# Shaping a minibinder against methionine–tRNA ligase

The target is methionine–tRNA ligase from Bacillota.

Target sequence: MNEDIKIEPISEEFVDFETFSKSDFRVVKIKDCVAVPKSTKLLQFTLDDGTENERTILSGIHAYYEPEDLIGKNVIAILNLPPRKMMGIDSCGMLLSAVYNVGEEEKLHLMIVDENIPAGAKLY

Starting minibinder: NEEEREIRAYFEMLFDDLMEYAEEEGDERLKELLREVARYFERDRREALRELERLYDKYMDDFYRRYR

This is the structural model for those sequences.
């Protein structure tokens, strides 16, 4: 029974297009995913971002996903955030998820997209 | 010794991560807490590490909220 879905209200503040357009959102492919040692929350992702180099992003979604279920998936990331260390590992970007509540329970879904989209395809 | 070096390395890793987060957020209260834990580390490493781990876990919850 669907009884108590709560979704955060749409922001009443506008963002200008120039600011929005600076964000570099892309489809990336998960090449590998492992739990981070000594962390109960972090997954470490090795991603194909369409370049010759592998990209590392860490995300605290282990409560919602087992690593083996994510390998091979296409997901959406913002790639031009400044690198940030987590558990001593540089995280270069952020994976996008949709979040809502059912009663008191928070639900999270990683934005998994069509497997046929080439890694590195840009979102507009 | 080896265990002492490993404990210090792990402590420094968590501390540096949390301090960077606190600086990005402008969270002066967290910066003070981290400095206090670091000052205590030499006197009681196990207790200091436990407190730092507690702060670190708290931030992952806050990071998730910001992330969403």
């Amino acid at each position: 029974m669907n009884e108590d879905i709560k979704i955060e209200p749409i922001s009443e503040e506008f963002v200008d297009f120039e600011t929005f357009s600076k964000s570099d959102f892309r489809v990336v492919k998960i090449k590998d995913c492992v739990a981070v040692p000594k962390s109960t929350k972090l997954l470490q992702f090795t991603l194909d971002d369409g370049t010759e180099n592998e990209r590392t992003i860490l995300s605290g979604i282990h409560a919602y996903y087992e690593p083996e279920d994510l390998i091979g998936k296409n997901v959406i990331a913002i790639l031009n955030l400044p690198p940030r260390k987590m558990m001593g590992i540089d995280s270069c970007g952020m994976l996008l998820s949709a979040v809502y509540n059912v009663g008191e329970e928070e639900k999270l879904h990683l934005m998994i997209v069509d497997e046929n989209i080439p890694a590195g395809a840009k979102l507009y | 010794n080896e265990e002492e070096r490993e404990i210090r390395a792990y402590f420094e890793m968590l501390f540096d991560d949390l301090m960077e987060y606190a600086e990005e957020e402008g969270d002066e209260r967290l910066k003070e807490l981290l400095r206090e834990v670091a000052r205590y580390f030499e006197r009681d490493r196990r207790e200091a590490l436990r407190e730092l781990e507690r702060l670190y876990d708290k931030y992952m919850d806050d990071f998730y909220r910001r992330y969403r």

All structures and binding outcomes here are computed predictions, with no experimental measurements behind them.

## Helices 1 and 3 and the tail

What happens when the starting binder receives Met13→Ile, Glu20→Ile and Asp62→Glu? It is predicted to bind better, and this variant becomes the reference, the design against which further mutations are judged. The starting binder cannot be placed reliably on the target. Now, in helix 1, Ile13 rests against target Met87 and Ile20 against target Arg84, while Glu62 in helix 3 makes no lasting contact. Nonpolar packing may help, but no single mutation can take the credit.

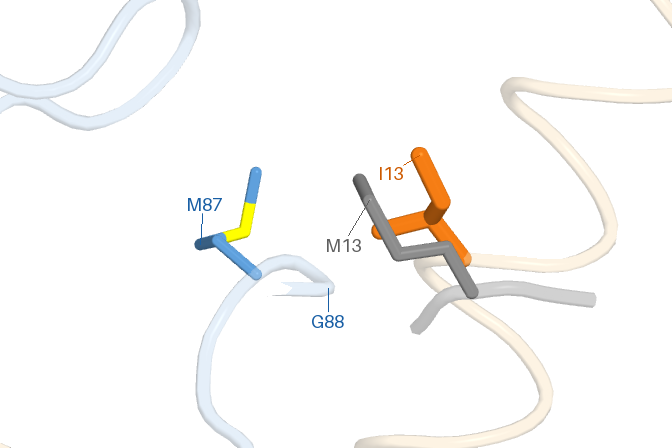
Met13→Ile near target Met87 and Gly88, with the old side chain gray, the new one orange and target residues blue. Here and below, any dashes link polar atoms that lie close in one sampled model; only those that persist from model to model count as bonds in the text.

Does Met60→Glu, in helix 3, make a difference? Predicted affinity is essentially unchanged, so the reference keeps methionine. Met60 has no steady partner, whereas Glu60 hydrogen-bonds to target Thr40 and lies against Lys41. Binder Tyr67 also gains a hydrogen bond to target Arg84. These contacts may only just repay the cost of drawing a carboxylate out of water.

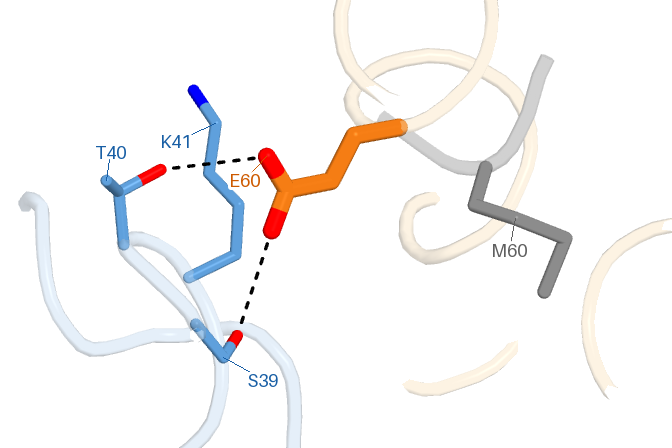
Met60→Glu beside target Ser39, Thr40 and Lys41.

What about Ile13→Glu, Asp17→Lys and Arg68→His? The variant is far less likely to bind, by the model, and is set aside. In the reference, Ile13 touches target Met87, Asp17 meets target Met86 and hydrogen-bonds to the Met87 backbone, and Arg68, in the binder's tail, forms a salt bridge with target Glu106. The variant has no dependable bound arrangement. Each mutation alters charge at a contact, so any could be responsible.

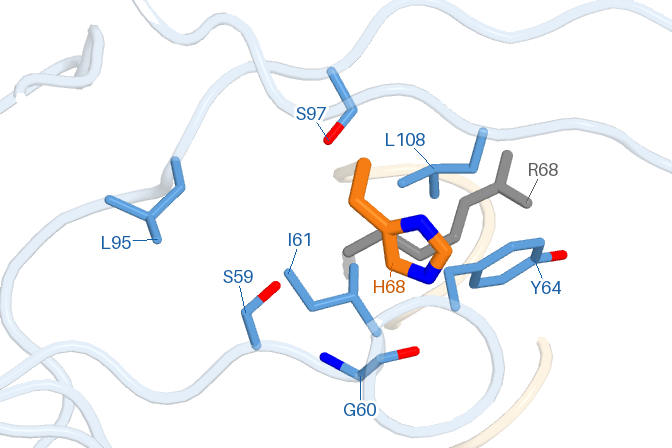
Arg68→His among target residues including Gly60, Ile61 and Leu108.

How does Met60→Glu fare alongside Phe63→Met? Predicted affinity increases greatly, and both mutations enter the reference. Where Met60 lacked a partner, Glu60 now hydrogen-bonds to target Ser39 and Thr40 and to the backbone of Thr40 and Lys41. Hydroxyls and backbone amides are natural partners for a carboxylate. Met63 only grazes target Arg84, against which Phe63 packed. Elsewhere, binder Asp17 gains contact with target Met87, Asp61 with target Lys41, and Arg65 forms a salt bridge with target Glu106.

Since Glu60 alone changed little, Phe63→Met makes the difference in this background, perhaps because removing the rigid ring lets helix 3 settle against the target loop. Whether it would help without Glu60 is untested.

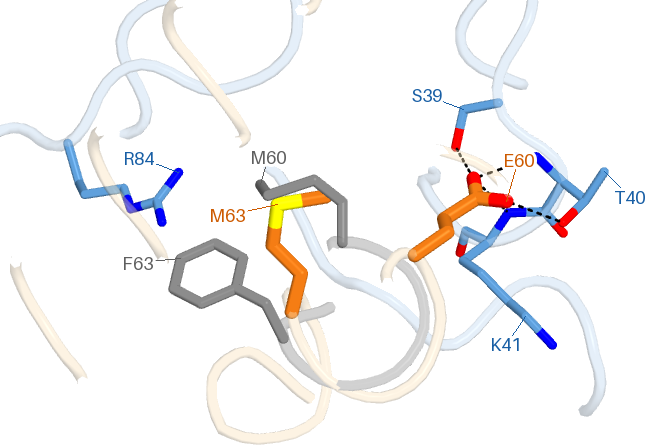
Met60→Glu and Phe63→Met with target Ser39, Thr40, Lys41 and Arg84.

What follows from Tyr21→Arg with Glu60→Asp? This pair is predicted to destabilize the complex severely and is dropped. The binder no longer has a reliable placement. Aspartate keeps the charge but is one carbon shorter, so it may fail to reach the target's Ser39–Lys41 loop. However, Tyr21 brushed target Arg84, and an arginine there could also bring repulsion.

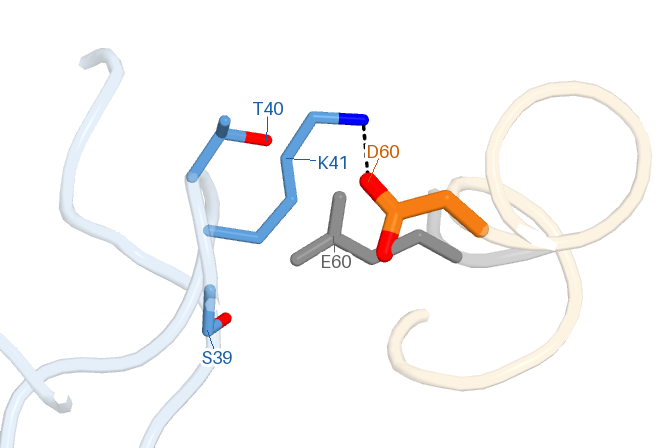
Glu60→Asp beside target Ser39, Thr40 and Lys41.

And Asp61→Glu with Arg68→Ile? The variant is predicted to bind worse, so the reference stands. Glu61 preserves Asp61's salt bridge to target Lys41. Ile68 still touches target Gly60 and Leu108 but gives up contact with Ile61 and the salt bridge to Glu106. The lost charge pair is a plausible cause, although the mutations are not separated.

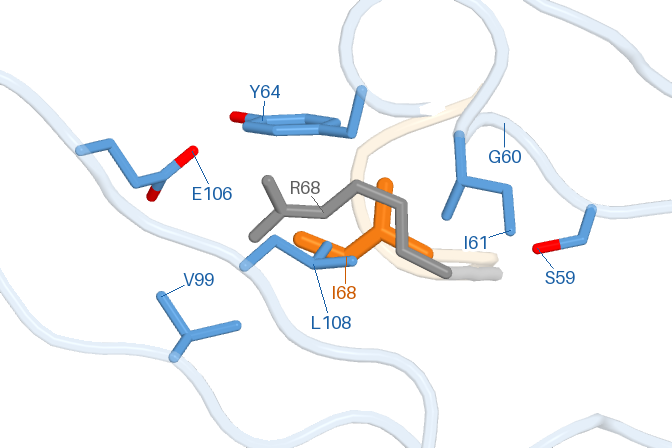
Arg68→Ile near target Gly60, Ile61, Glu106 and Leu108.

## Around target Arg84, Met86 and Met87

What does Tyr67→Trp do in the tail? It is expected to enhance affinity, and the reference adopts it. Trp67 keeps the backbone hydrogen bond to target Gly60 and the packing against Arg84 and Met86. Tyrosine's contacts with target Ser59 and Met94 drop away in this structure, as does binder Ile20's packing on Arg84. The contacts alone do not explain the gain; the broader indole may cover this surface better.

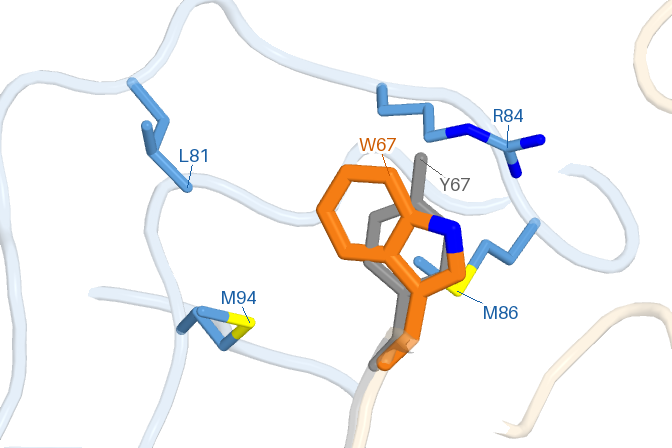
Tyr67→Trp with target Leu81, Arg84, Met86 and Met94.

Where do Ile20→Met and Tyr56→Phe lead? Together they are predicted to stabilize the complex, and both are carried forward. Ile20 by now only skims target Arg84 and Lys85, while the longer, flexible Met20 lies against Arg84. Phe56 meets target Met87 just as tyrosine did, but without a hydroxyl to accommodate. Either change could contribute.

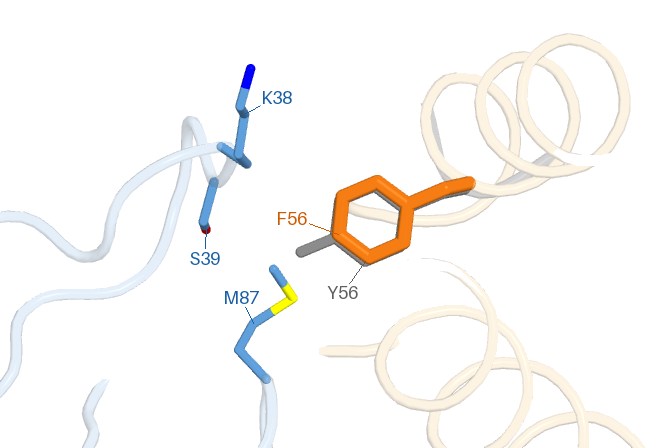
Tyr56→Phe near target Lys38, Ser39 and Met87.

How does the binder respond to Asp17→Ile, Phe56→His and Arg66→Lys? Predicted affinity decreases sharply, and none is kept. Ile17 retains contact with target Met86 but cannot make aspartate's hydrogen bond to the Met87 backbone. His56 still meets Met87, position 66 still only grazes target Met94, and binder Tyr64 gains contact with target Lys41. The missing hydrogen bond is the most visible suspect.

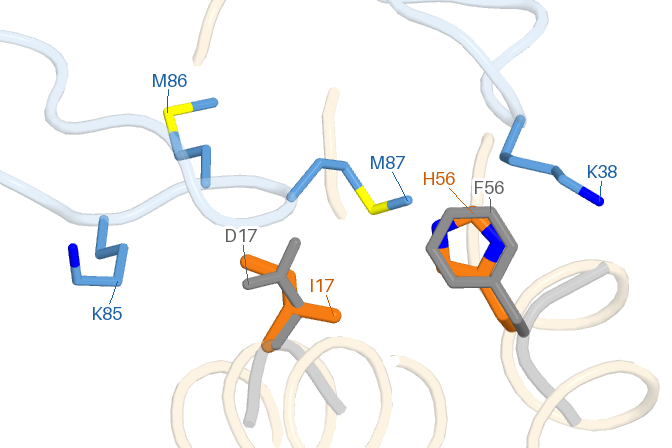
Asp17→Ile and Phe56→His with target Lys38, Lys85, Met86 and Met87.

What if Phe56→His comes with Arg66→Leu instead? This variant is predicted to bind worse and is also discarded. The contacts offer no explanation: position 56 stays on target Met87, and position 66 stays marginal to target Met94. Polar histidine may suit a methionine neighbour less than phenylalanine does. The loss is milder than the previous one, consistent with a role for Asp17, though position 66 differs too.

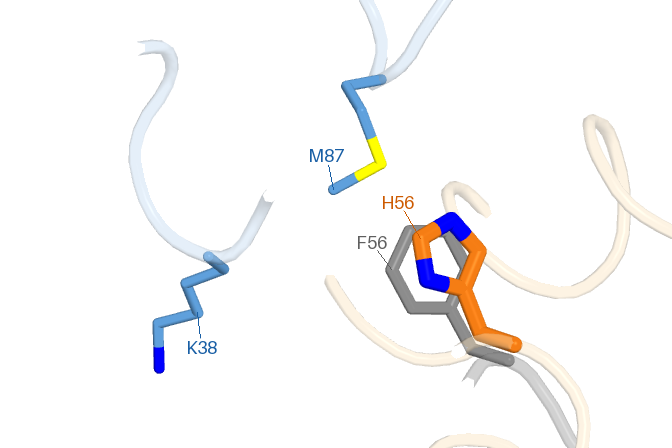
Phe56→His beside target Lys38 and Met87.

What comes of combining Met20→Leu, Glu60→Ala and Trp67→Tyr? The combination is expected to reduce affinity greatly, leaving the reference unchanged. Leu20 still contacts target Arg84, and Tyr67 adds hydrogen bonds to target Arg84 and Ser59 while losing Met94. Ala60, however, loses all of glutamate's hydrogen bonds to the target loop, and neighbouring Asp61 stops packing against target Lys41. Loss of that anchor probably dominates, with the return to tyrosine perhaps adding to the cost.

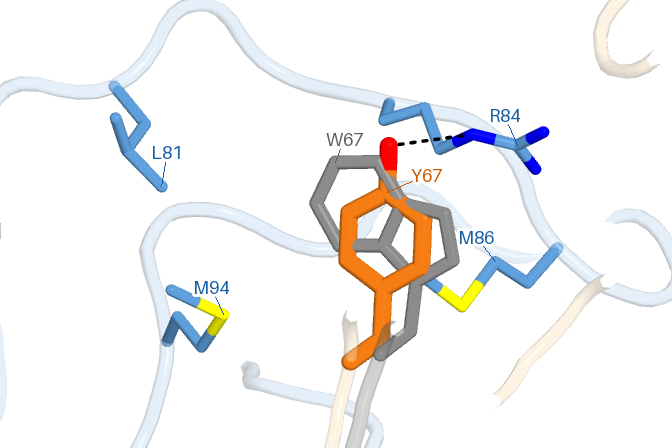
Trp67→Tyr among target Leu81, Arg84, Met86 and Met94.

## The middle of helix 1 and the C-terminal end

How do Asp17→Ala and Arg68→Lys compare with the reference? By the model, they make binding much less likely, and neither is retained. Ala17 loses aspartate's hold on target Met86 and Met87, and binder Ile13 loses contact with target Gly88. Lys68 preserves the salt bridge to target Glu106 and the packing on Ile61 and Leu108, though not on Gly60. Position 17 therefore looks the likelier cause.

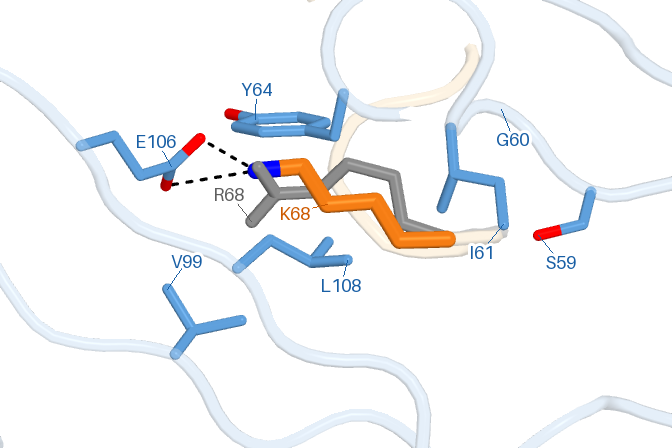
Arg68→Lys near target Gly60, Ile61, Glu106 and Leu108.

What about Leu14→Met with Asp17→Leu? The variant is predicted to bind far worse and is rejected. Leu14 previously lay against target Met87, close to Asp17's backbone hydrogen bond; now no trustworthy placement emerges. Leucine resembles aspartate in shape but its side chain cannot accept a hydrogen bond, suggesting that shape is insufficient at position 17. Met14 may share the blame.

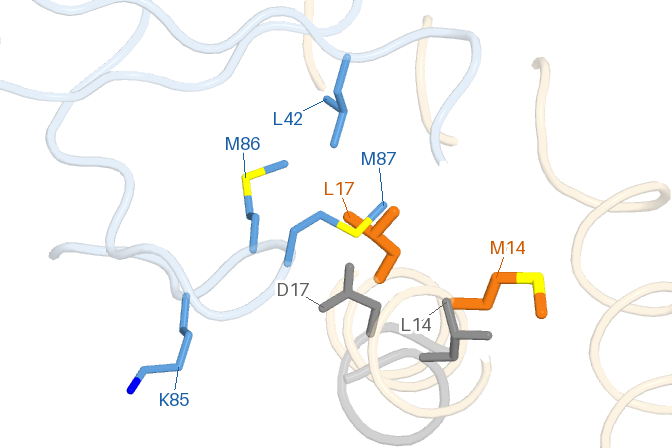
Asp17→Leu and Leu14→Met with target Leu42, Lys85, Met86 and Met87.

What happens with Ile13→Met alone, restoring the starting residue? Predicted affinity stays about level, and Ile13 remains. Both side chains contact target Met87, while only isoleucine also meets Gly88. That extra contact apparently matters little here.

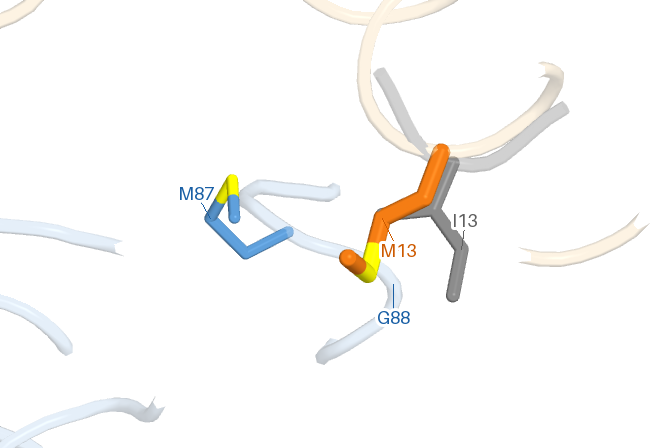
Ile13→Met beside target Met87 and Gly88.

How does Asp17→Thr fare with Trp67→Tyr? The pair is predicted to destabilize the complex strongly, so the reference holds. Thr17 merely brushes target Met87 and Gly88, without aspartate's backbone hydrogen bond. Tyr67 keeps tryptophan's partners and adds hydrogen bonds to target Ser59 and Arg84, yet tyrosine was the less favored residue when compared alone. Both mutations may cost something, and a short polar side chain seems no substitute for Asp17.

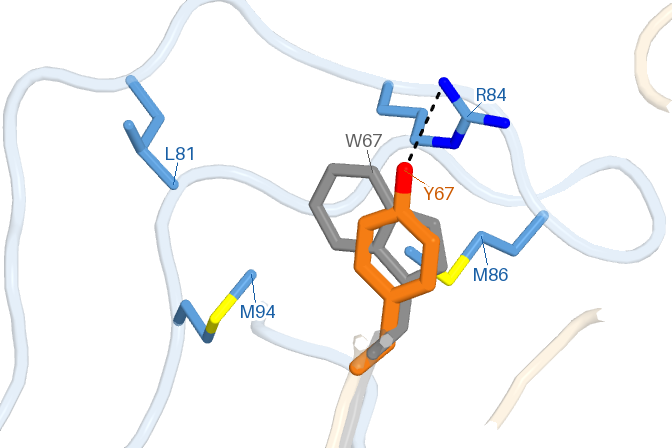
Trp67→Tyr with target Leu81, Arg84, Met86 and Met94.

What is the effect of Asp61→Gln and Arg66→Trp? Predicted affinity decreases steeply, and both are left behind. Neutral Gln61 still touches target Lys41 but loses the salt bridge. Trp66 finds no steady partner where arginine grazed target Met94, and binder Arg68 loses its packing against target Gly60, Ile61 and Leu108. The bulky ring may displace the tail, compounding the lost charge pair.

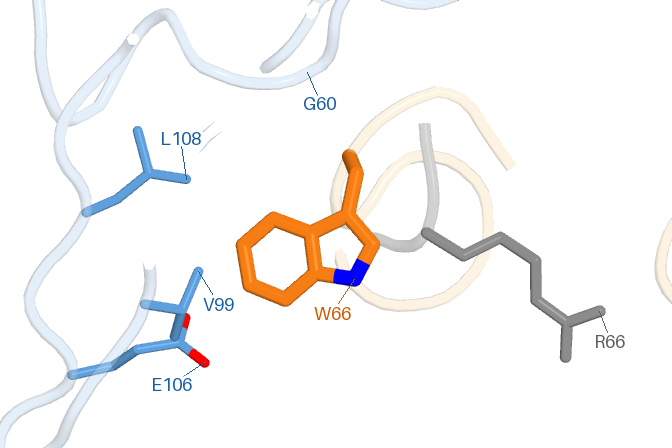
Arg66→Trp, with the old binder superimposed on the new pose, near target Gly60, Val99, Glu106 and Leu108.

## The whole interface

The best design is the reference established by Ile20→Met and Tyr56→Phe. It differs from the start by Met13→Ile, Glu20→Met, Tyr56→Phe, Met60→Glu, Asp62→Glu, Phe63→Met and Tyr67→Trp. It is predicted to bind far better, with a confidently modelled interface.

Final sequence: NEEEREIRAYFEILFDDLMMYAEEEGDERLKELLREVARYFERDRREALRELERLFDKYEDEMYRRWR

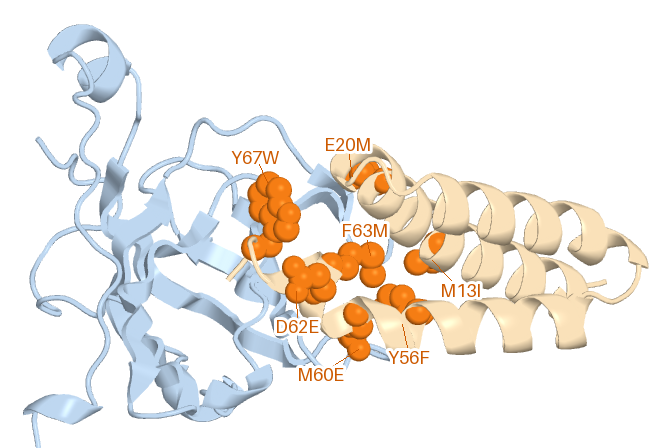
The final complex, with the target pale blue, the binder pale orange and side chains that differ from the start as orange spheres.

What, then, does this target want? The predictions favor two carboxylate anchors: binder Asp17 on the backbone of target Met87, and Glu60 in the target's Ser39–Lys41 loop, accompanied by methionine rather than phenylalanine at binder position 63. Every variant replacing either anchor is predicted to bind far worse, although each carries other mutations too.

Around these anchors, the favored design uses nonpolar side chains: isoleucine or methionine at 13, Leu14 and Phe56 around target Met87, Met20 on target Arg84, and Trp67 across target Arg84, Met86 and Met94. Binder Tyr10 meets target Lys38, and binder Tyr64 covers target Leu42 and Met86. Complementary charges complete the interface, pairing Glu24 with target Arg84, Asp61 with target Lys41, and Arg65 and Arg68 with target Glu106.

The predictions argue against shortening or neutralizing the anchors and, less conclusively, against removing the charge at binder position 61 or 68, or placing histidine at 56 or tryptophan at 66.